# Design review: a minibinder for a HEAT repeat protein

The target is a HEAT repeat domain-containing protein from a Candidatus Heimdallarchaeota archaeon.

Target sequence: MEESREKIIQDLLTQLNNDDWIIRYNAAKILGSIDAEEAIHQLQEKLERENNRDVRRKIVQALDEIDLLISSPILIKVMKNDSSMMVRYTAARALGKMGVKEAIPHIKERVVKETNKESIFWFNLALARLEEDRKGQGIRTIEEMKKKKLLSKKEELTYSNYLKKLKEIKKGK

Starting binder: MKTRREFFEEAKAAFIEEIRSAGSEEERKELARKALEFFNSFDDGSHYIDEEFFEELVSILGY

Here is the predicted structure of the unmutated complex.
Amino acid sequence: MEESREKIIQDLLTQLNNDDWIIRYNAAKILGSIDAEEAIHQLQEKLERENNRDVRRKIVQALDEIDLLISSPILIKVMKNDSSMMVRYTAARALGKMGVKEAIPHIKERVVKETNKESIFWFNLALARLEEDRKGQGIRTIEEMKKKKLLSKKEELTYSNYLKKLKEIKKGK
Amino acid sequence: MKTRREFFEEAKAAFIEEIRSAGSEEERKELARKALEFFNSFDDGSHYIDEEFFEELVSILGY
């Protein structure tokens, strides 16, 4: 059992370098799902060199699932600079879920450059999670988007769930 | 005028039907790969389809 896990992780790390992007994608997915902390540095290194946007997105999600703060610098870099808006907002979402408060000024700097409404939503939800302030930029922006009916059903549900969690935190004080 | 989201949702529905109608596991895998390559070929293809569907296609390939 223990030998099997180590061998599985080594096989997945090899698959992260396969010529077929779908195999690389699947390797990153599984490494995240099994919480492979052993792979954290190789996932970060691969993220910097990966040319396929869907693989980069999945690596970001794997880093989020493993949830180690050593990933914060690469996630901030990717959130600010990745050529894919999907990868950028996935990184912002990860930073928000992981509680990386140092990302706040970086998210604020990047979000003014975002033009897609779904990207703007995810960046501001990340801000909301990190600011923890009902008068902060994150919540204020999402409330404005909601008033203008710019949120999808999924985004409205996600935001509603966040607000419920925020109320529970304040009650549990 | 068809929105970009509608375009990708229609493509997703078409791939689902082709995969459901596949006559063999080899054909299912071929169609799943074709779908993945289709959505990956657009800068924003996977953004407009749900992640669960993308993951399902990958799982059909049996890696």

Every structure and outcome here is computed, and none rests on a binding measurement.

Mutant 1. E37L + D43K + E51Q + E55D sends computed binding sharply down, and no reliable pose is found. In the starting binder, E37 hydrogen-bonds to target W21, D43 pairs with target R53, and E51 and E55 both pair with target K58. Removing acids and adding a lysine probably suits this basic surface poorly, but the swaps cannot be judged separately.

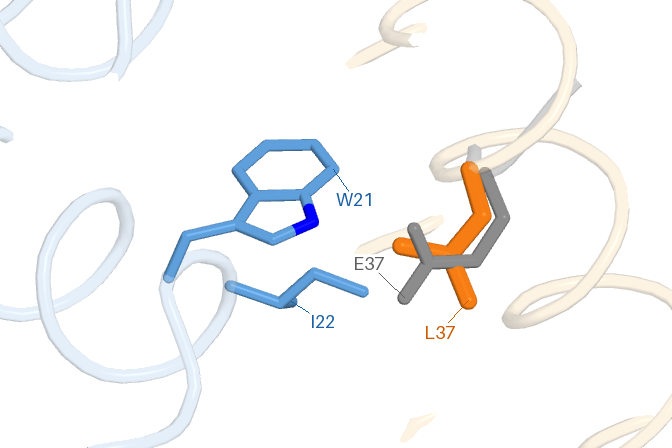
E37L near target W21 and I22, laid onto the earlier pose, with the old side chain gray, the new one orange and target residues blue. Dashes in these pictures mark polar contacts in a single prediction; the text goes by what most predictions agree on, which may be fewer bonds.

Mutant 2. With H47R alone, computed binding falls steeply and the placement becomes uncertain. Binder loop residue H47 lies against target M85, M86, Y89 and E118, hydrogen-bonding to the last two. Arginine could in principle pair with that glutamate, but its long, flexible chain may fit less well than the compact ring.

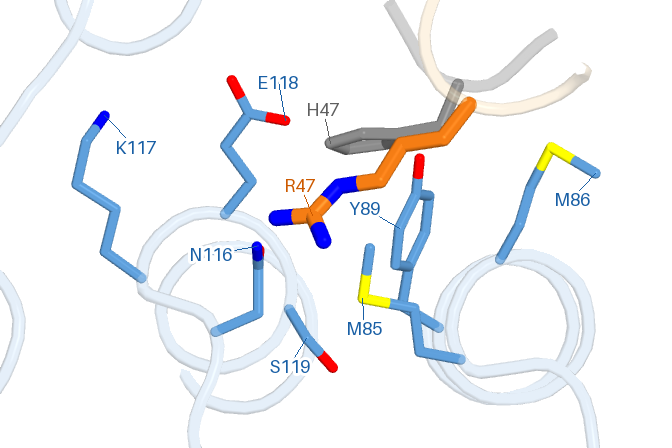
H47R laid onto the earlier pose, near target M85, M86, Y89 and E118.

Mutant 3. L36V + D43E + H47E + F54W also takes computed binding far down, leaving no dependable pose. Binder L36 and F54 both rest on target W21, and this mutant shrinks one while enlarging the other. It also puts an acid where the histidine bonds to target E118. Any of these could be the cause.

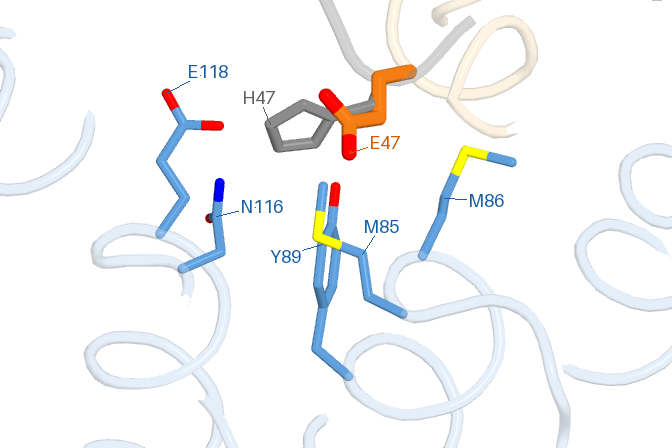
H47E laid onto the earlier pose, near target M85, M86, Y89 and E118.

Mutant 4. Computed binding goes up with Y48A + Y63F, which becomes the baseline. Binder position 48 has no lasting target contact before or after, and F63 covers target I22, I23 and N26 just as the tyrosine does. Elsewhere, binder F39 gains a backbone hydrogen bond to target R53, while binder S46 loses its hold on target D54 and M86. The loop may be resettling, but the contacts do not clearly explain the gain.

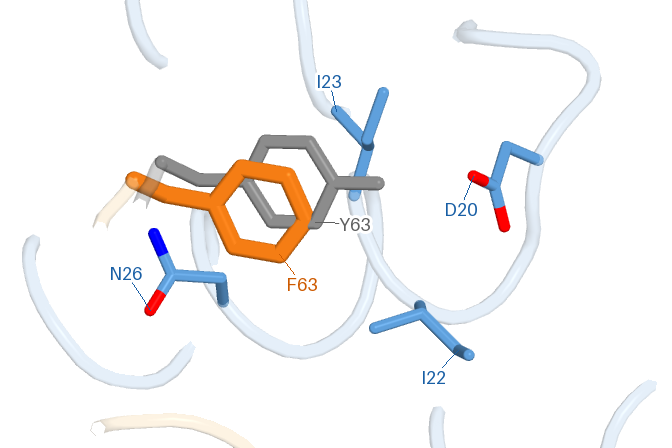
Y63F beside target D20, I22, I23 and N26.

Mutant 5. D44S brings a large drop in computed binding, with no trustworthy pose. In the baseline, binder loop residue D44 forms a salt bridge with target R53 and hydrogen-bonds to target S84 and the backbone of M85. Serine is shorter and uncharged, so it probably cannot replace the carboxylate as a loop anchor.

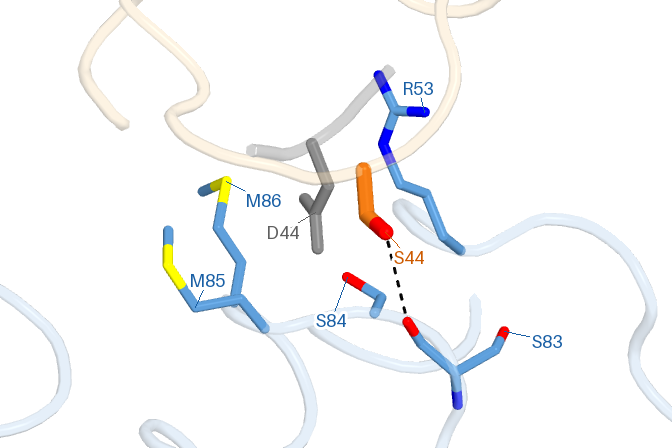
D44S beside target R53, S84, M85 and M86.

Mutant 6. Under R33N, computed binding goes down heavily and the pose is no longer reliable. R33, in the binder's second helix, pairs with target D20 and lies against target I22. Asparagine lacks both the charge and the long aliphatic stem, which likely costs both interactions.

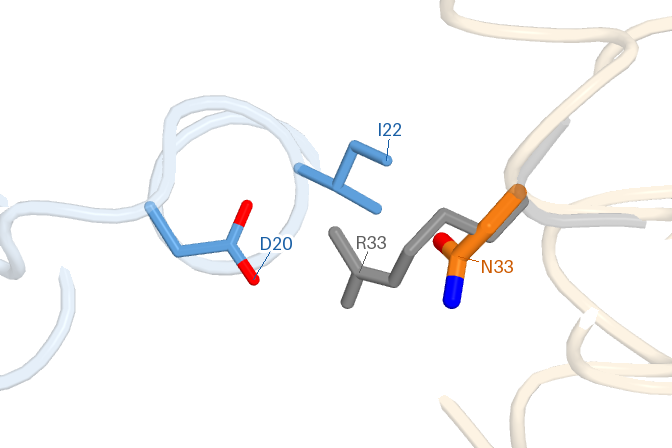
R33N laid onto the earlier pose, near target D20 and I22.

Mutant 7. I49M + E51N lowers computed binding greatly and yields no convincing complex. Binder I49 only grazes target M86, whereas binder E51 pairs with target R57 and R93 and hydrogen-bonds to target Q61. Losing the charge between those arginines is the likelier cause, though neither swap is tested alone.

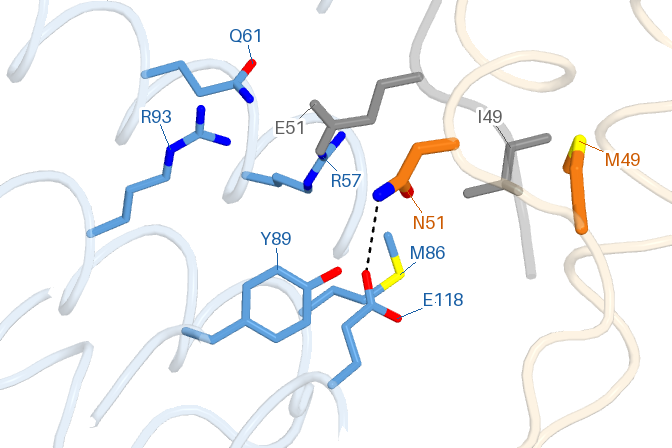
I49M and E51N near target R57, Q61, M86 and R93.

Mutant 8. Computed binding drops steeply for F54Y, and the binder has no clear placement. F54, in the binder's third helix, nestles against target W21, Y25 and D54. The only addition is a hydroxyl, which suggests the site has little room for extra bulk or a polar tip.

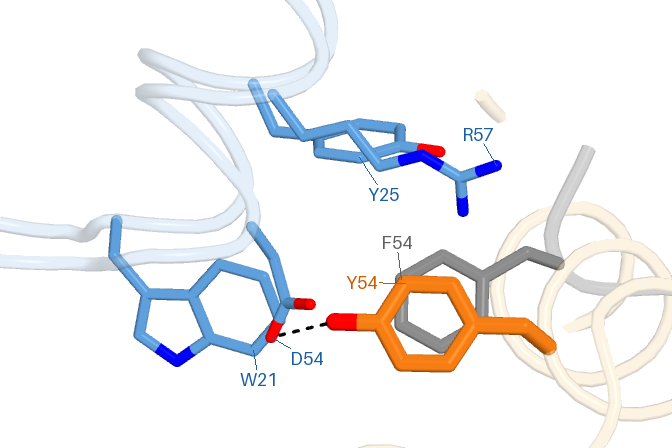
F54Y among target W21, Y25, D54 and R57.

Mutant 9. E55D raises computed binding and joins the baseline. Binder D55 keeps the hydrogen bond to target Y25, the salt bridge to target K58 and the packing on target K29, but gives up the K29 salt bridge and the packing on Y25. Lost contacts do not account for a gain, although a shorter acid may sacrifice less freedom on binding. The same swap is part of mutant 1, showing how a group can hide a useful change.

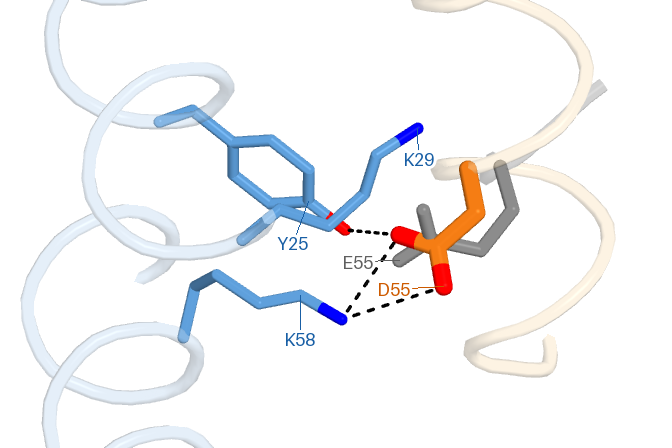
E55D beside target Y25, K29 and K58.

Mutant 10. L36I + E37K pushes computed binding far down, with no credible pose. Both swaps are in the binder's second helix, where L36 lies on target W21 and I22 and E37 hydrogen-bonds to that tryptophan. Lysine cannot accept such a bond, and isoleucine reshapes the packing, so either could be responsible.

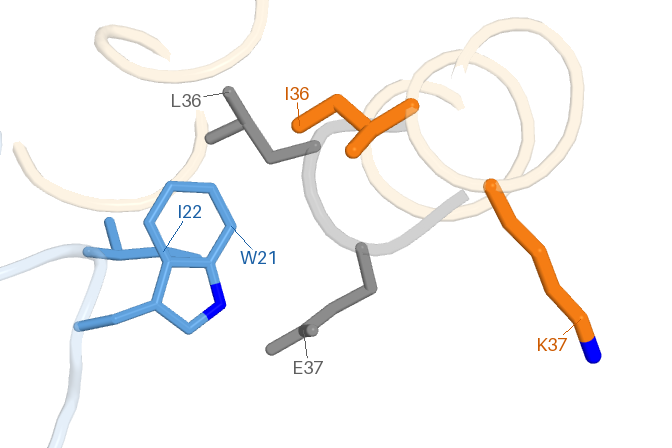
L36I and E37K beside target W21 and I22.

Mutant 11. For E37W + F42Y, computed binding goes down sharply, although a pose survives. Binder W37 loses the hydrogen bond to target W21 and finds no stable contact in its place. Binder Y42 keeps the backbone bond to target R53. The visible loss points to position 37, but an effect of the tyrosine cannot be excluded.

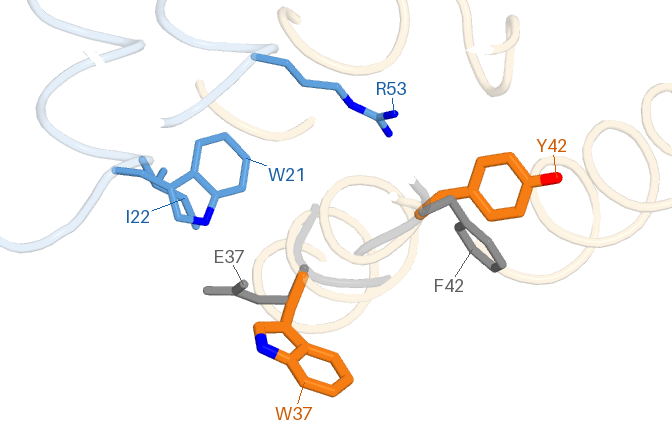
E37W and F42Y near target W21, I22 and R53.

Mutant 12. N40Q + S41D + H47D + V58L gives a large fall in computed binding. Binder Q40 still reaches target W21 and N52 but loses the hydrogen bond to target D54, and binder D41 merely brushes target R53. Binder D47 sits near the like charge of target E118, while binder L58 keeps target Y25 but leaves N26. The binder's E51 and D55 gain salt bridges to target lysines, yet lose target R93 and Y25 respectively. Repulsion and a shifted fit may both contribute.

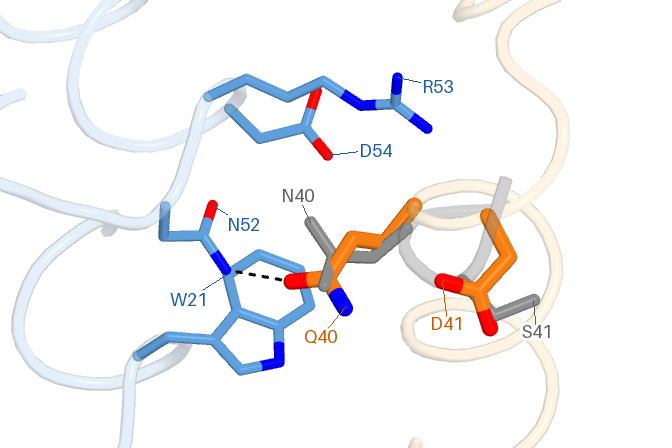
N40Q and S41D near target W21, N52, R53 and D54.

Mutant 13. Computed binding is far down with L36Y + D43Q + S46M + V58E, and no pose can be trusted. Binder D43 and S46 make only glancing contact in the baseline. The more suspect swaps put a bulky ring against target W21 and I22, and a charge where valine rests on target Y25 and N26.

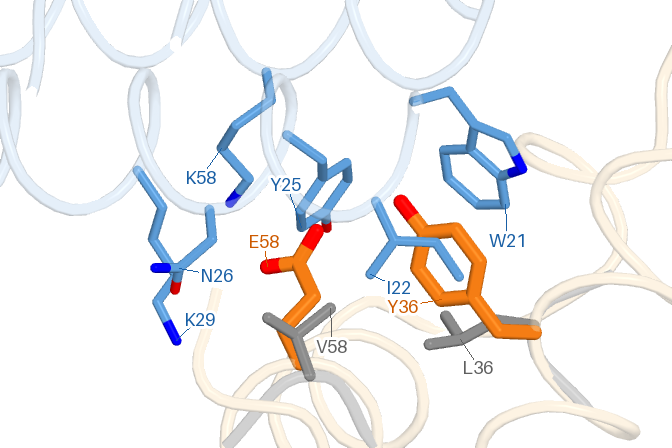
V58E and L36Y laid onto the earlier pose, near target W21, I22, Y25 and N26.

Mutant 14. E51D leaves computed binding about level, and the baseline keeps E51. The binder's aspartate retains the hydrogen bond to target Q61 and pairs with target R57 in place of R93. With alternative arginines in reach, charge seems to matter more than length here.

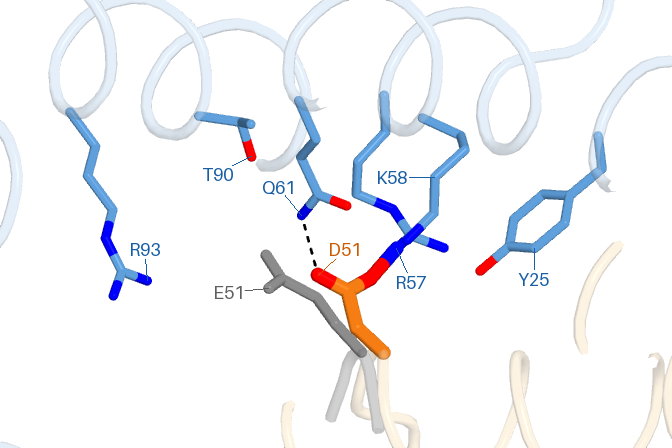
E51D near target R57, Q61 and R93.

Mutant 15. Computed binding hardly moves with F63L, which is not carried forward. At the binder's C-terminus, leucine stays on target I23 and N26 but lets go of I22. This edge of the interface apparently does not require an aromatic ring.

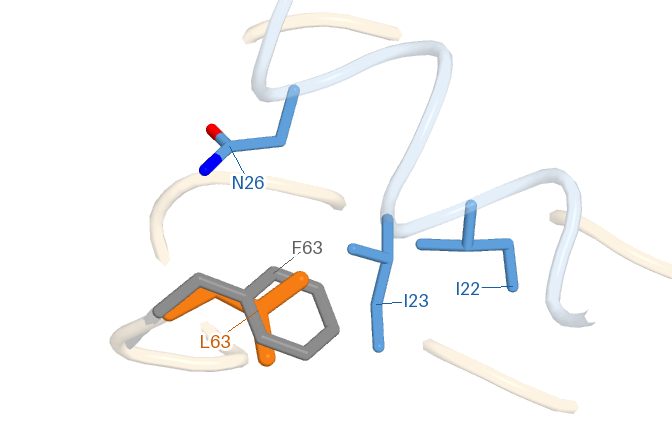
F63L beside target I22, I23 and N26.

Mutant 16. L36I on its own sends computed binding steeply down, without a reliable pose. Isoleucine matches leucine in size but branches closer to the backbone, which may spoil the fit on target W21 and I22 or strain the binder's helix. This swap would be enough to explain mutant 10, leaving the effect of E37K unknown.

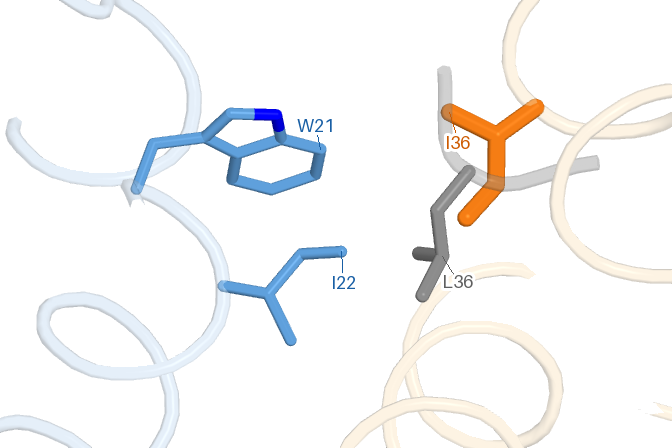
L36I beside target W21 and I22.

Mutant 17. D55Q cuts computed binding severely, and the placement is uncertain. Glutamine might still hydrogen-bond to target Y25, but it cannot form a salt bridge with target K58. Since the similarly sized glutamate supports a pose, the missing charge is the likely cause.

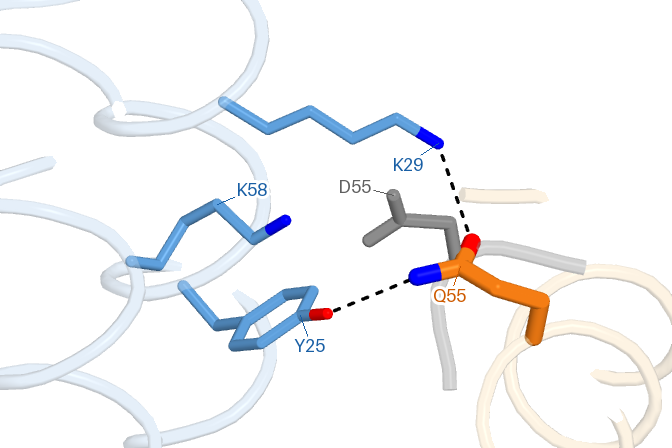
D55Q beside target Y25, K29 and K58.

Mutant 18. With R4A + G45E + F54M + F63Y, computed binding goes up, giving a new baseline. Binder E45 turns the glycine's faint contact into packing on target M85, a hydrogen bond to its backbone and a salt bridge with target R88. Binder S46 gains a backbone bond to target N116, and binder A48 and I49 settle on target M86. Binder M54 trades target Y25 for W21 while keeping D54. The restored Y63 retains only target I23, and binder position 4 stays off the interface. Better loop anchoring is a plausible reason, but no swap is isolated.

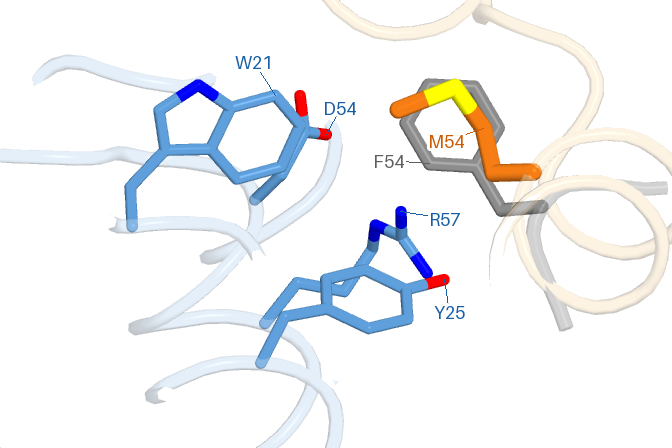
F54M among target W21, Y25, D54 and R57.

Mutant 19. D55L drives computed binding far down and leaves no dependable pose. Leucine can neither hydrogen-bond to target Y25 nor pair with target K58. Together with the glutamine result, this suggests that binder position 55 needs an acid.

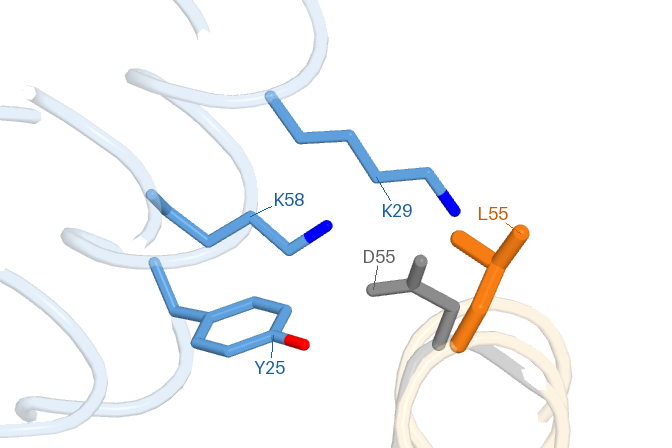
D55L laid onto the earlier pose, near target Y25, K29 and K58.

The best design is mutant 18, which differs from the start by R4A + G45E + Y48A + F54M + E55D. Its computed binding is far above the starting binder's, and its interface is predicted with confidence.

Final binder: MKTAREFFEEAKAAFIEEIRSAGSEEERKELARKALEFFNSFDDESHAIDEEFMDELVSILGY

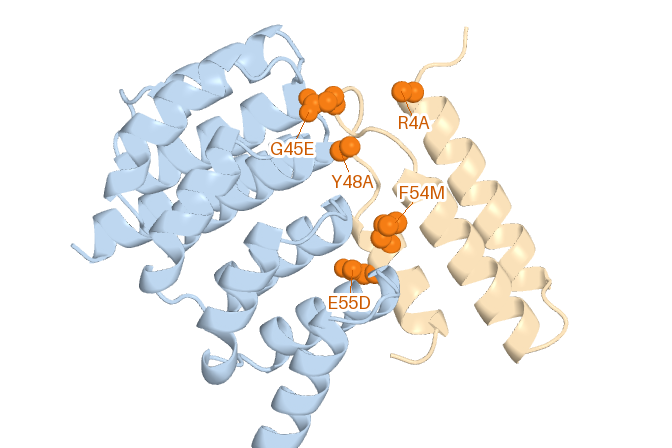
The whole final complex, with the target pale blue, the binder pale orange and side chains that differ from the start as orange spheres.

The predictions favor closely fitting nonpolar side chains over target W21, I22 and Y25: leucine at binder position 36, methionine or phenylalanine at 54, and valine at 58. Beside them, they favor keeping binder R33 against target D20, E37 bonded to target W21, and N40 bonded to target N52 and D54, though only R33 is tested alone. Position 63 tolerates tyrosine, phenylalanine or leucine.

They also favor acids facing the target's basic residues: aspartate over glutamate at binder position 55, by target K58, and either acid at 51, by target R57 and R93. In the binder's loop, D44 holds target S84 and M85, and E45 reaches target R88, although its own contribution is unresolved.

The models argue against removing the charge at binder positions 33, 44 and 55, and probably 51, and against arginine at 47, where acids also appear only in poorer mutants. Even the modest swaps L36I and F54Y are predicted to be very costly, so shape near target W21 deserves as much care as charge elsewhere.